# Fitting a minibinder to a nuclear transport factor 2 family protein

How do you hold on to a surface that is mostly polar? On this nuclear transport factor 2 family protein from Acinetobacter, the site spans a helix and neighboring strands, with a few hydrophobic side chains among amides, acids and histidines. A binder has to cover the greasy patches while offering partners to the polar groups it takes away from water.

The target sequence: MQIKEIAQTFSLGQFSSVFQYFAEDIEWHIIGEQHIKGKENIITQCNLIQSHFNATPHQFTIHAQHQSLNTVIIQGTAEFYHANTNTIIQACDLYTFDHSNKLIRIESYCITS

The starting binder, 64 residues long: SNKLSEEERELFDELMRMYEEAVERGDEELAEEIVELMFALFPELFNEILRFAQRVEERARERQ

Folding the sequences together gives this model.
């Protein structure tokens, strides 16, 4: 799987198919919310987010994708449908890969409207 | 609404206690059911639920 494809798959919430590409010391900085360090801890976070997806009807849309060297940027929208409210998240996810194409850093900028 | 009623707060606190207990005893199926319920019932608290649950899971792993 190429690094653009890995990044896209993660941004679409299809987490388990890309765990093999995580570096052991991977970090995920969800700006203003959490900074999660290490492959096992990020897998835990992904499983928790999957539980949210199981509990909540949702739709993801990617609007733009850019790559420069070993960095991939995905811009998109996540929409979640709740019984008494809908949540819309505009997201920009930055993915940094090492020279072996292992994912070493994810930086997520999320704006909820 | 930005505020939980007293009844909603009591339920949320109980779900948090039940989640922590389920994780501590290794009951993964119950833990998953509880966290799914918290997400479904309290969507405005998504980030709070994530932070709480991540911390509980990390602490459980630290108790080797």
């Amino acid at each position: 799987m190429q690094i653009k494809e890995i990044a896209q798959t993660f941004s679409l919430g299809q987490f388990s198919s890309v765990f093999q590409y995580f570096a052991e010391d991977i970090e995920w900085h969800i700006i203003g919310e959490q900074h999660i360090k290490g492959k096992e801890n990020i897998i835990t976070q992904c499983n928790l987010i999957q539980s949210h997806f199981n509990a909540t009807p949702h739709q993801f849309t990617i609007h733009a994708q850019h790559q420069s060297l070993n960095t991939v940027i995905i811009q998109g929208t996540a929409e979640f449908y709740h019984a008494n409210t809908n949540t819309i998240i505009q997201a920009c996810d930055l993915y940094t890969f090492d020279h072996s194409n292992k994912l070493i850093r994810i930086e997520s900028y999320c704006i909820t409207s | 609404s930005n505020k939980l009623s007293e009844e909603e707060r009591e339920l949320f606190d109980e779900l948090m206690r039940m989640y922590e207990e389920a994780v501590e005893r290794g009951d993964e199926e119950l833990a998953e059911e509880i966290v799914e319920l918290m997400f479904a019932l309290f969507p405005e608290l998504f980030n709070e639920i994530l932070r709480f649950a991540q911390r509980v899971e990390e602490r459980a792993r630290e108790r080797q």

The binder presents its second and third helices and the loop between them. Each candidate is compared with the parent sequence, meaning the best design so far. All structures and binding effects here are computed, and none has been tested experimentally.

## 1. E57->D and R61->E

What is the verdict on E57->D with R61->E? Strongly detrimental, by prediction. In the parent's third helix, E57 rests against target T44, while R61 touches target E40 and hydrogen-bonds to N41 and T44. The candidate has no reliable docking. Shortening one side chain and placing an acid beside E40 could both contribute.

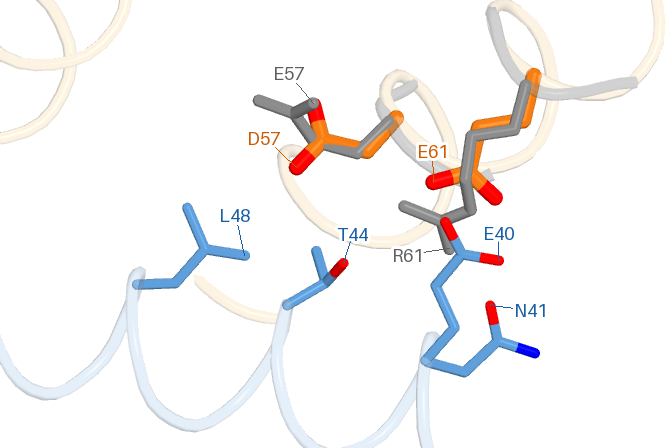
E57->D and R61->E overlaid on the parent's pose near target E40, N41 and T44, with old side chains gray, new ones orange and target residues blue. Dashes in these pictures mark polar contacts in a single prediction; the discussion ignores those that don't recur across predictions.

## 2. E29->A

Does E29->A increase binding, decrease it or leave it unchanged? Predicted binding increases greatly, and this becomes the parent sequence. Neither residue at this second-helix position makes steady contact with the target, so contacts don't explain the gain. Alanine may stabilize the helix or ease repulsion in an acidic stretch of the binder.

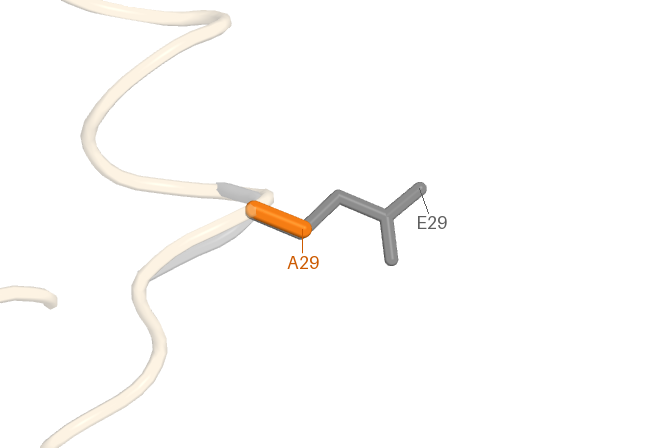
E29->A, with no target residue close enough to draw.

## 3. P43->D and L50->S

In what direction, if any, do P43->D and L50->S move binding? Sharply downward, in the model. The binder's loop residue P43 normally meets target H82, and L50 in the third helix nestles against target Q45, L48 and I49. No convincing complex emerges. Serine would leave that hydrophobic patch poorly covered, though losing the rigid proline may matter too.

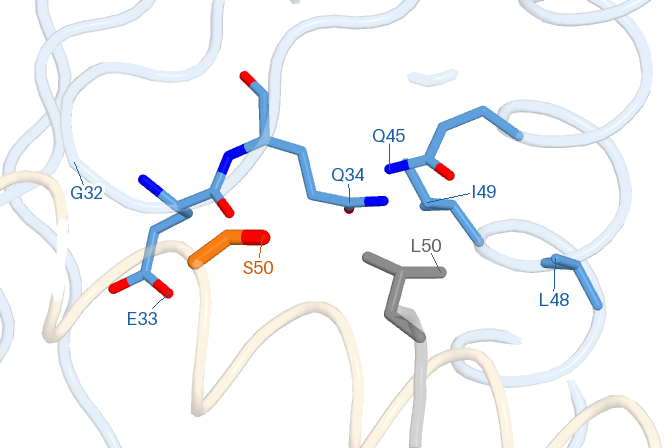
L50->S overlaid on the parent's pose, near target Q45, L48 and I49.

## 4. A53->T

Is the target bound less tightly after A53->T? Yes, much less tightly, according to the prediction. The binder's A53 sits against target L48, and with threonine the docking becomes uncertain. Threonine is bulkier, branches near the backbone and favors helices less, so it plausibly disrupts a close fit.

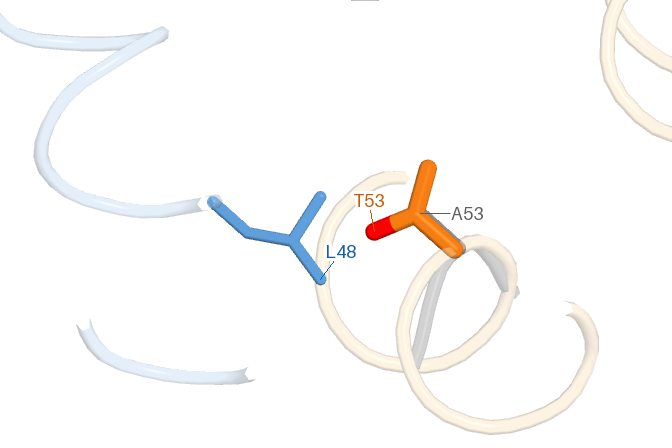
A53->T overlaid on the parent's pose, beside target L48.

## 5. A40->Q and P43->S

Is binding preserved with A40->Q and P43->S? No, it is predicted to fall steeply. A40, late in the binder's second helix, only grazes target A55, while P43 leans on target H82. The candidate finds no dependable placement. Serine may loosen the loop, but this pair cannot assign the loss to either substitution.

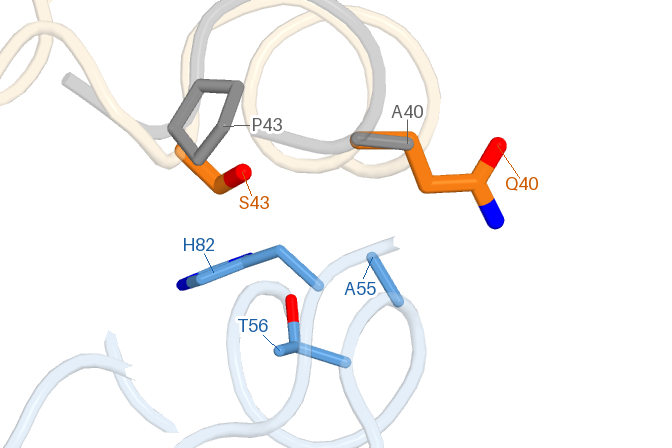
A40->Q and P43->S overlaid on the parent's pose, with target A55, T56 and H82.

## 6. F46->P and L50->Q

How should we judge F46->P with L50->Q? As highly detrimental to modeled binding. The parent's F46 lies against target H52, and L50 covers target L48 and I49; the variant cannot be placed with confidence. Proline removes an aromatic ring and may distort the third helix, while glutamine brings a polar amide to a greasy patch.

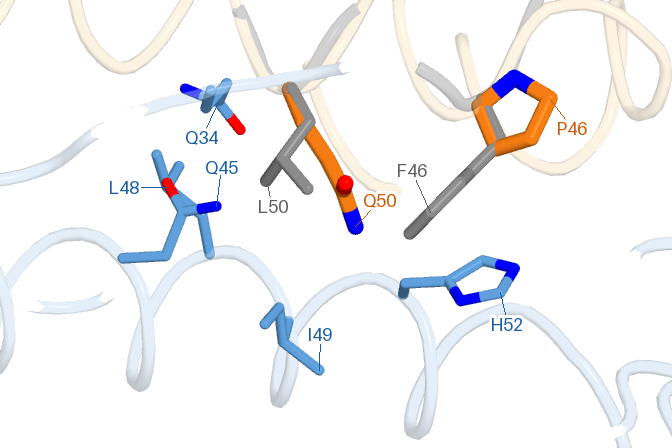
F46->P and L50->Q overlaid on the parent's pose, near target L48, I49 and H52.

## 7. R51->Q

Would you class binding after R51->Q as increased, decreased or unchanged? Greatly decreased, by computation. The binder's R51 reaches from the third helix to a target strand, forming a salt bridge with E33 and touching Q34. Glutamine yields no trustworthy pose, probably because it lacks arginine's charge and reach.

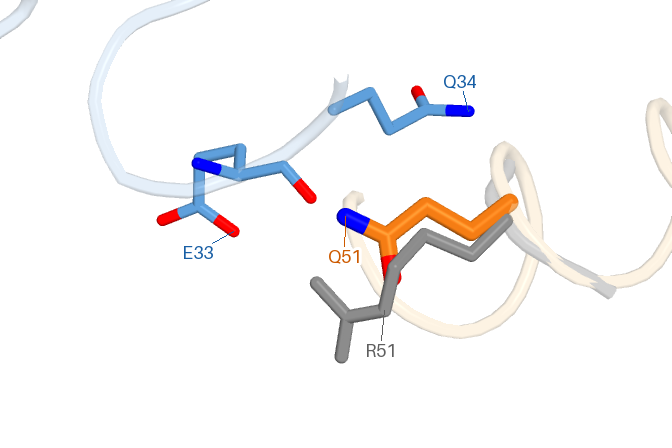
R51->Q overlaid on the parent's pose, with target E33 and Q34.

## 8. E58->D

Which way, if at all, does E58->D shift binding? Far downward, the model says. E58, in the binder's third helix, contacts target N41, and aspartate leaves the binding mode unresolved. The charge is the same, so the shorter reach or aspartate's weaker helix preference is the likelier cause.

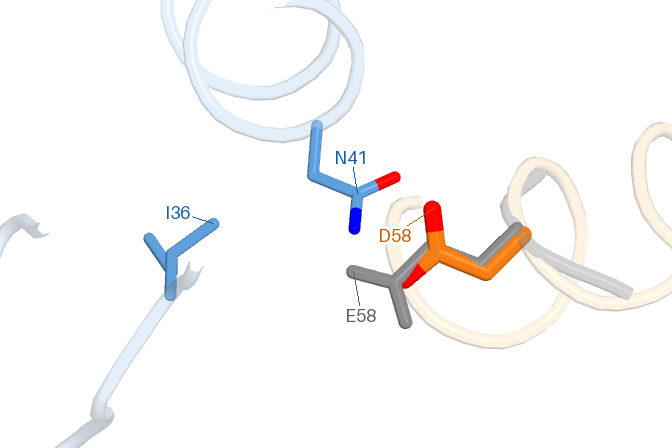
E58->D overlaid on the parent's pose, near target I36 and N41.

## 9. Q54->L

Will Q54->L loosen the hold on the target? No, the predicted hold is about equally tight. The binder's Q54 hydrogen-bonds to the backbone of target N41 and Q45 and lies against T44 and Q45. Leucine gives up those bonds, keeps T44 and reaches target I36. Hydrophobic contact apparently compensates, but the parent sequence keeps glutamine.

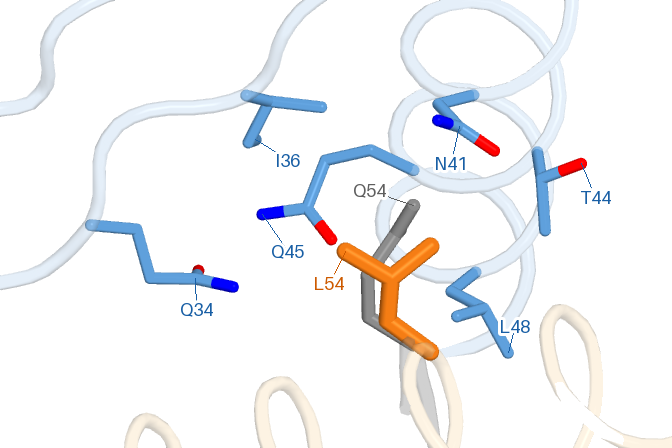
Q54->L among target I36, N41, T44 and Q45.

## 10. R61->K

Does binding survive R61->K intact? No, it is expected to drop heavily. In this parent, R61 forms a salt bridge with target E40 alongside its hydrogen bonds to N41 and T44. Lysine keeps the charge yet gives no credible docking. Arginine's broad guanidinium group can serve several partners at once, which lysine's single amine presumably cannot match.

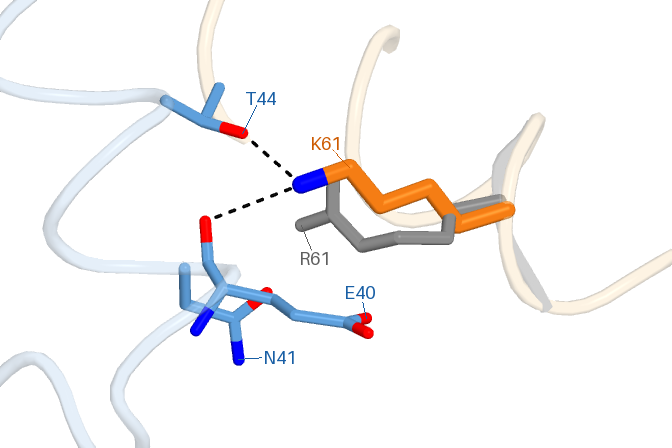
R61->K beside target E40, N41 and T44.

## 11. E58->K

What is the call on E58->K? Detrimental to predicted binding. Lysine only brushes target N41, where glutamate made fuller contact. Nearby, the binder's Q54 stops nestling against target Q45, and its hydrogen bond moves from that residue's backbone to its side chain. The weaker N41 contact or the reversed charge may account for the loss.

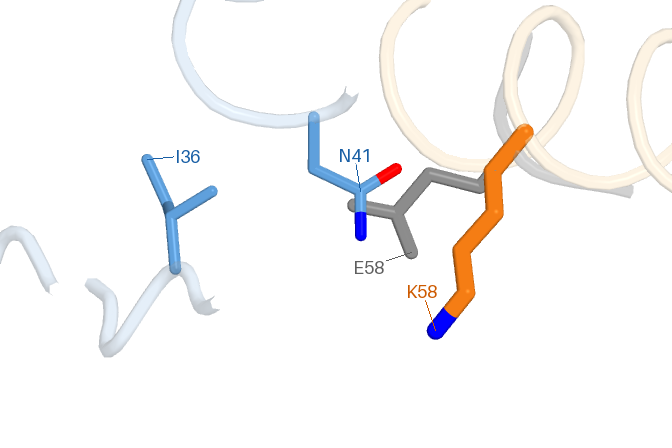
E58->K near target I36 and N41.

## 12. R51->H and E58->D

Is binding higher, lower or unchanged with R51->H and E58->D? Much lower, by prediction. The parent's R51 pairs with target E33 and its E58 meets target N41, but this candidate has no well-defined pose. Short, mostly neutral histidine is an unlikely salt-bridge partner. E58->D is damaging alone, however, so histidine's own effect is unknown.

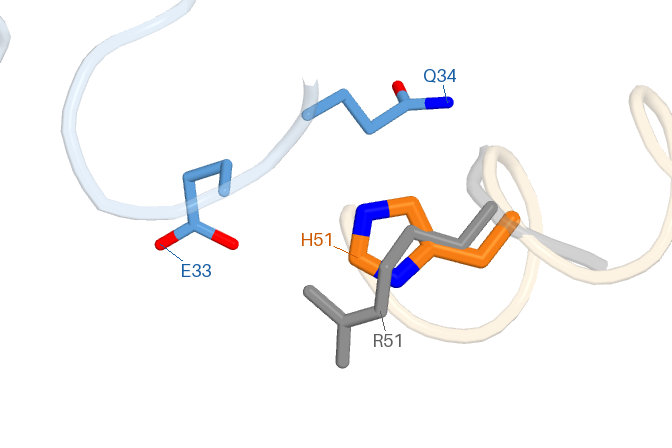
R51->H with target E33 and Q34.

## 13. A40->Q and F46->Y

Where, if anywhere, do A40->Q and F46->Y take binding? Far upward in the model, and both enter the parent sequence. Q40 settles against target A55, which alanine only grazed, while Y46 keeps an aromatic ring against target H52. The binder's N47 gains a hydrogen bond to target E33, and its E36 loses one to target N54.

Glutamine's reach and tyrosine's hydroxyl may each suit this polar surface, but neither is tested alone. Since Q40 is tolerated here, P43->S becomes the likelier cause of the loss in candidate 5.

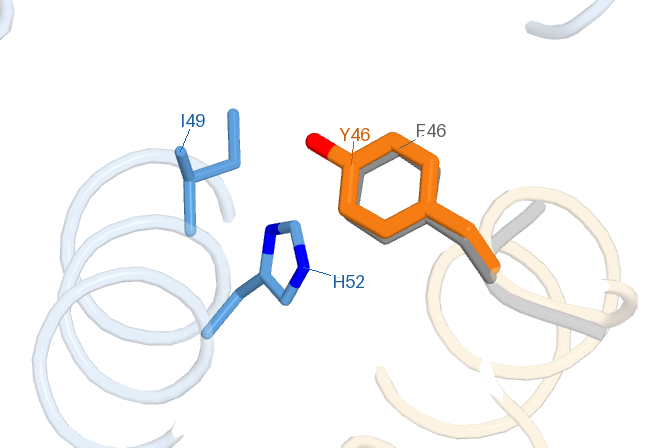
F46->Y near target I49 and H52.

## 14. E58->Q

Does E58->Q make binding less tight? No, computed binding is about the same, and the parent sequence stands. Glutamine keeps the contact with target N41, suggesting that glutamate's size matters more than its negative charge. The binder's Q54 rearranges at target Q45 just as it does with K58, so that shift alone is unlikely to explain lysine's penalty.

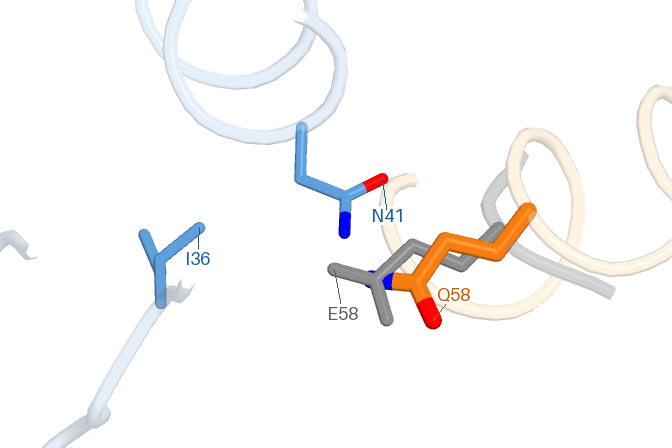
E58->Q near target I36 and N41.

## 15. E44->H

Is binding maintained in the E44->H variant? Yes, it is predicted to be essentially preserved, and the substitution is not carried forward. Neither side chain at this binder loop position steadily touches the target, which fits the indifferent result.

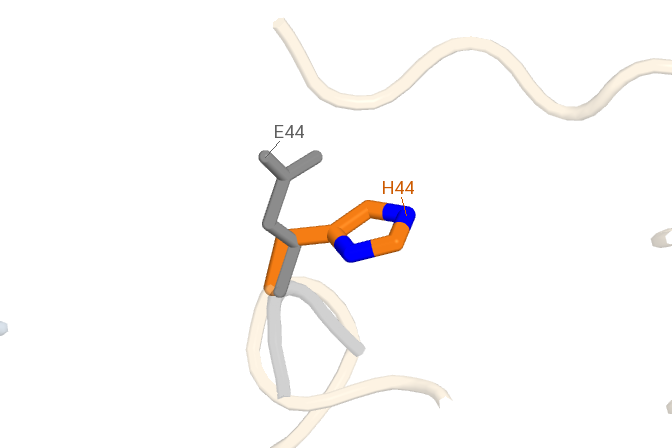
E44->H, with no target residue near enough to show.

## 16. Y46->F and E57->F

And the verdict on Y46->F with E57->F? Detrimental, as modeled. The binder's residue 46 still meets target H52, and residue 57 still meets target T44, so the contacts don't explain the decline. Removing the hydroxyl or putting a greasy ring in a polar setting could be responsible.

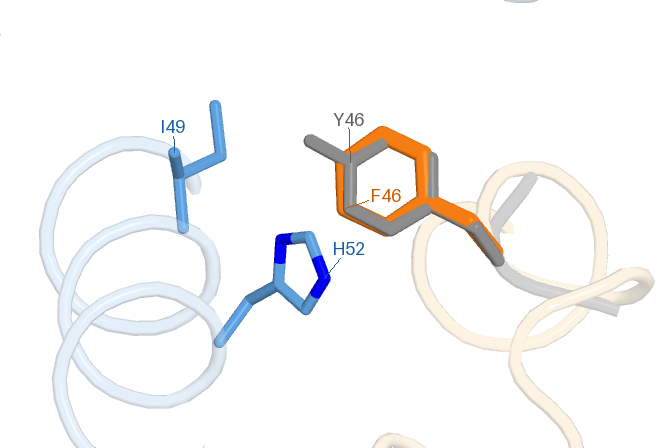
Y46->F near target I49 and H52.

## What this target wants

The best design is candidate 13, which carries E29->A, A40->Q and F46->Y. It has a confidently modeled interface and is predicted to bind far better than the start.

Its sequence: SNKLSEEERELFDELMRMYEEAVERGDEALAEEIVELMFQLFPELYNEILRFAQRVEERARERQ

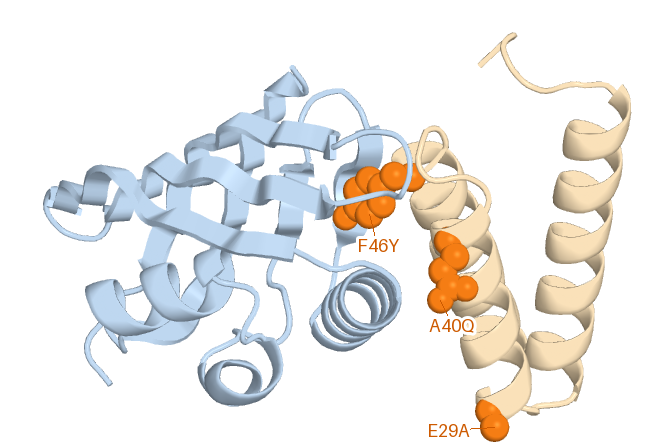
The final complex, with the target pale blue, the binder pale orange and side chains that differ from the start as orange spheres.

The predictions favor a close-fitting center: binder L50 over target L48 and I49, a small A53 against L48, and aromatic rings at binder positions 39 and 46 against target H52. They favor Y46 and Q40 as a pair, with Q40 reaching target A55. P43 is worth keeping beside target H82, although it and L50 are only ever changed alongside other substitutions. Away from the interface, alanine is preferred to glutamate at binder position 29.

Around that center, the models favor arginines: R51 for target E33, and R61 for target E40, N41 and T44. Binder position 54 accepts glutamine or leucine, position 58 suits glutamate or glutamine, and E57 is best left against target T44. The substitutions to avoid include several that look conservative, namely R61->K, E58->D and A53->T, as well as R51->Q and E58->K. On this surface, predicted binding seems to depend on a side chain's reach and shape as well as its charge.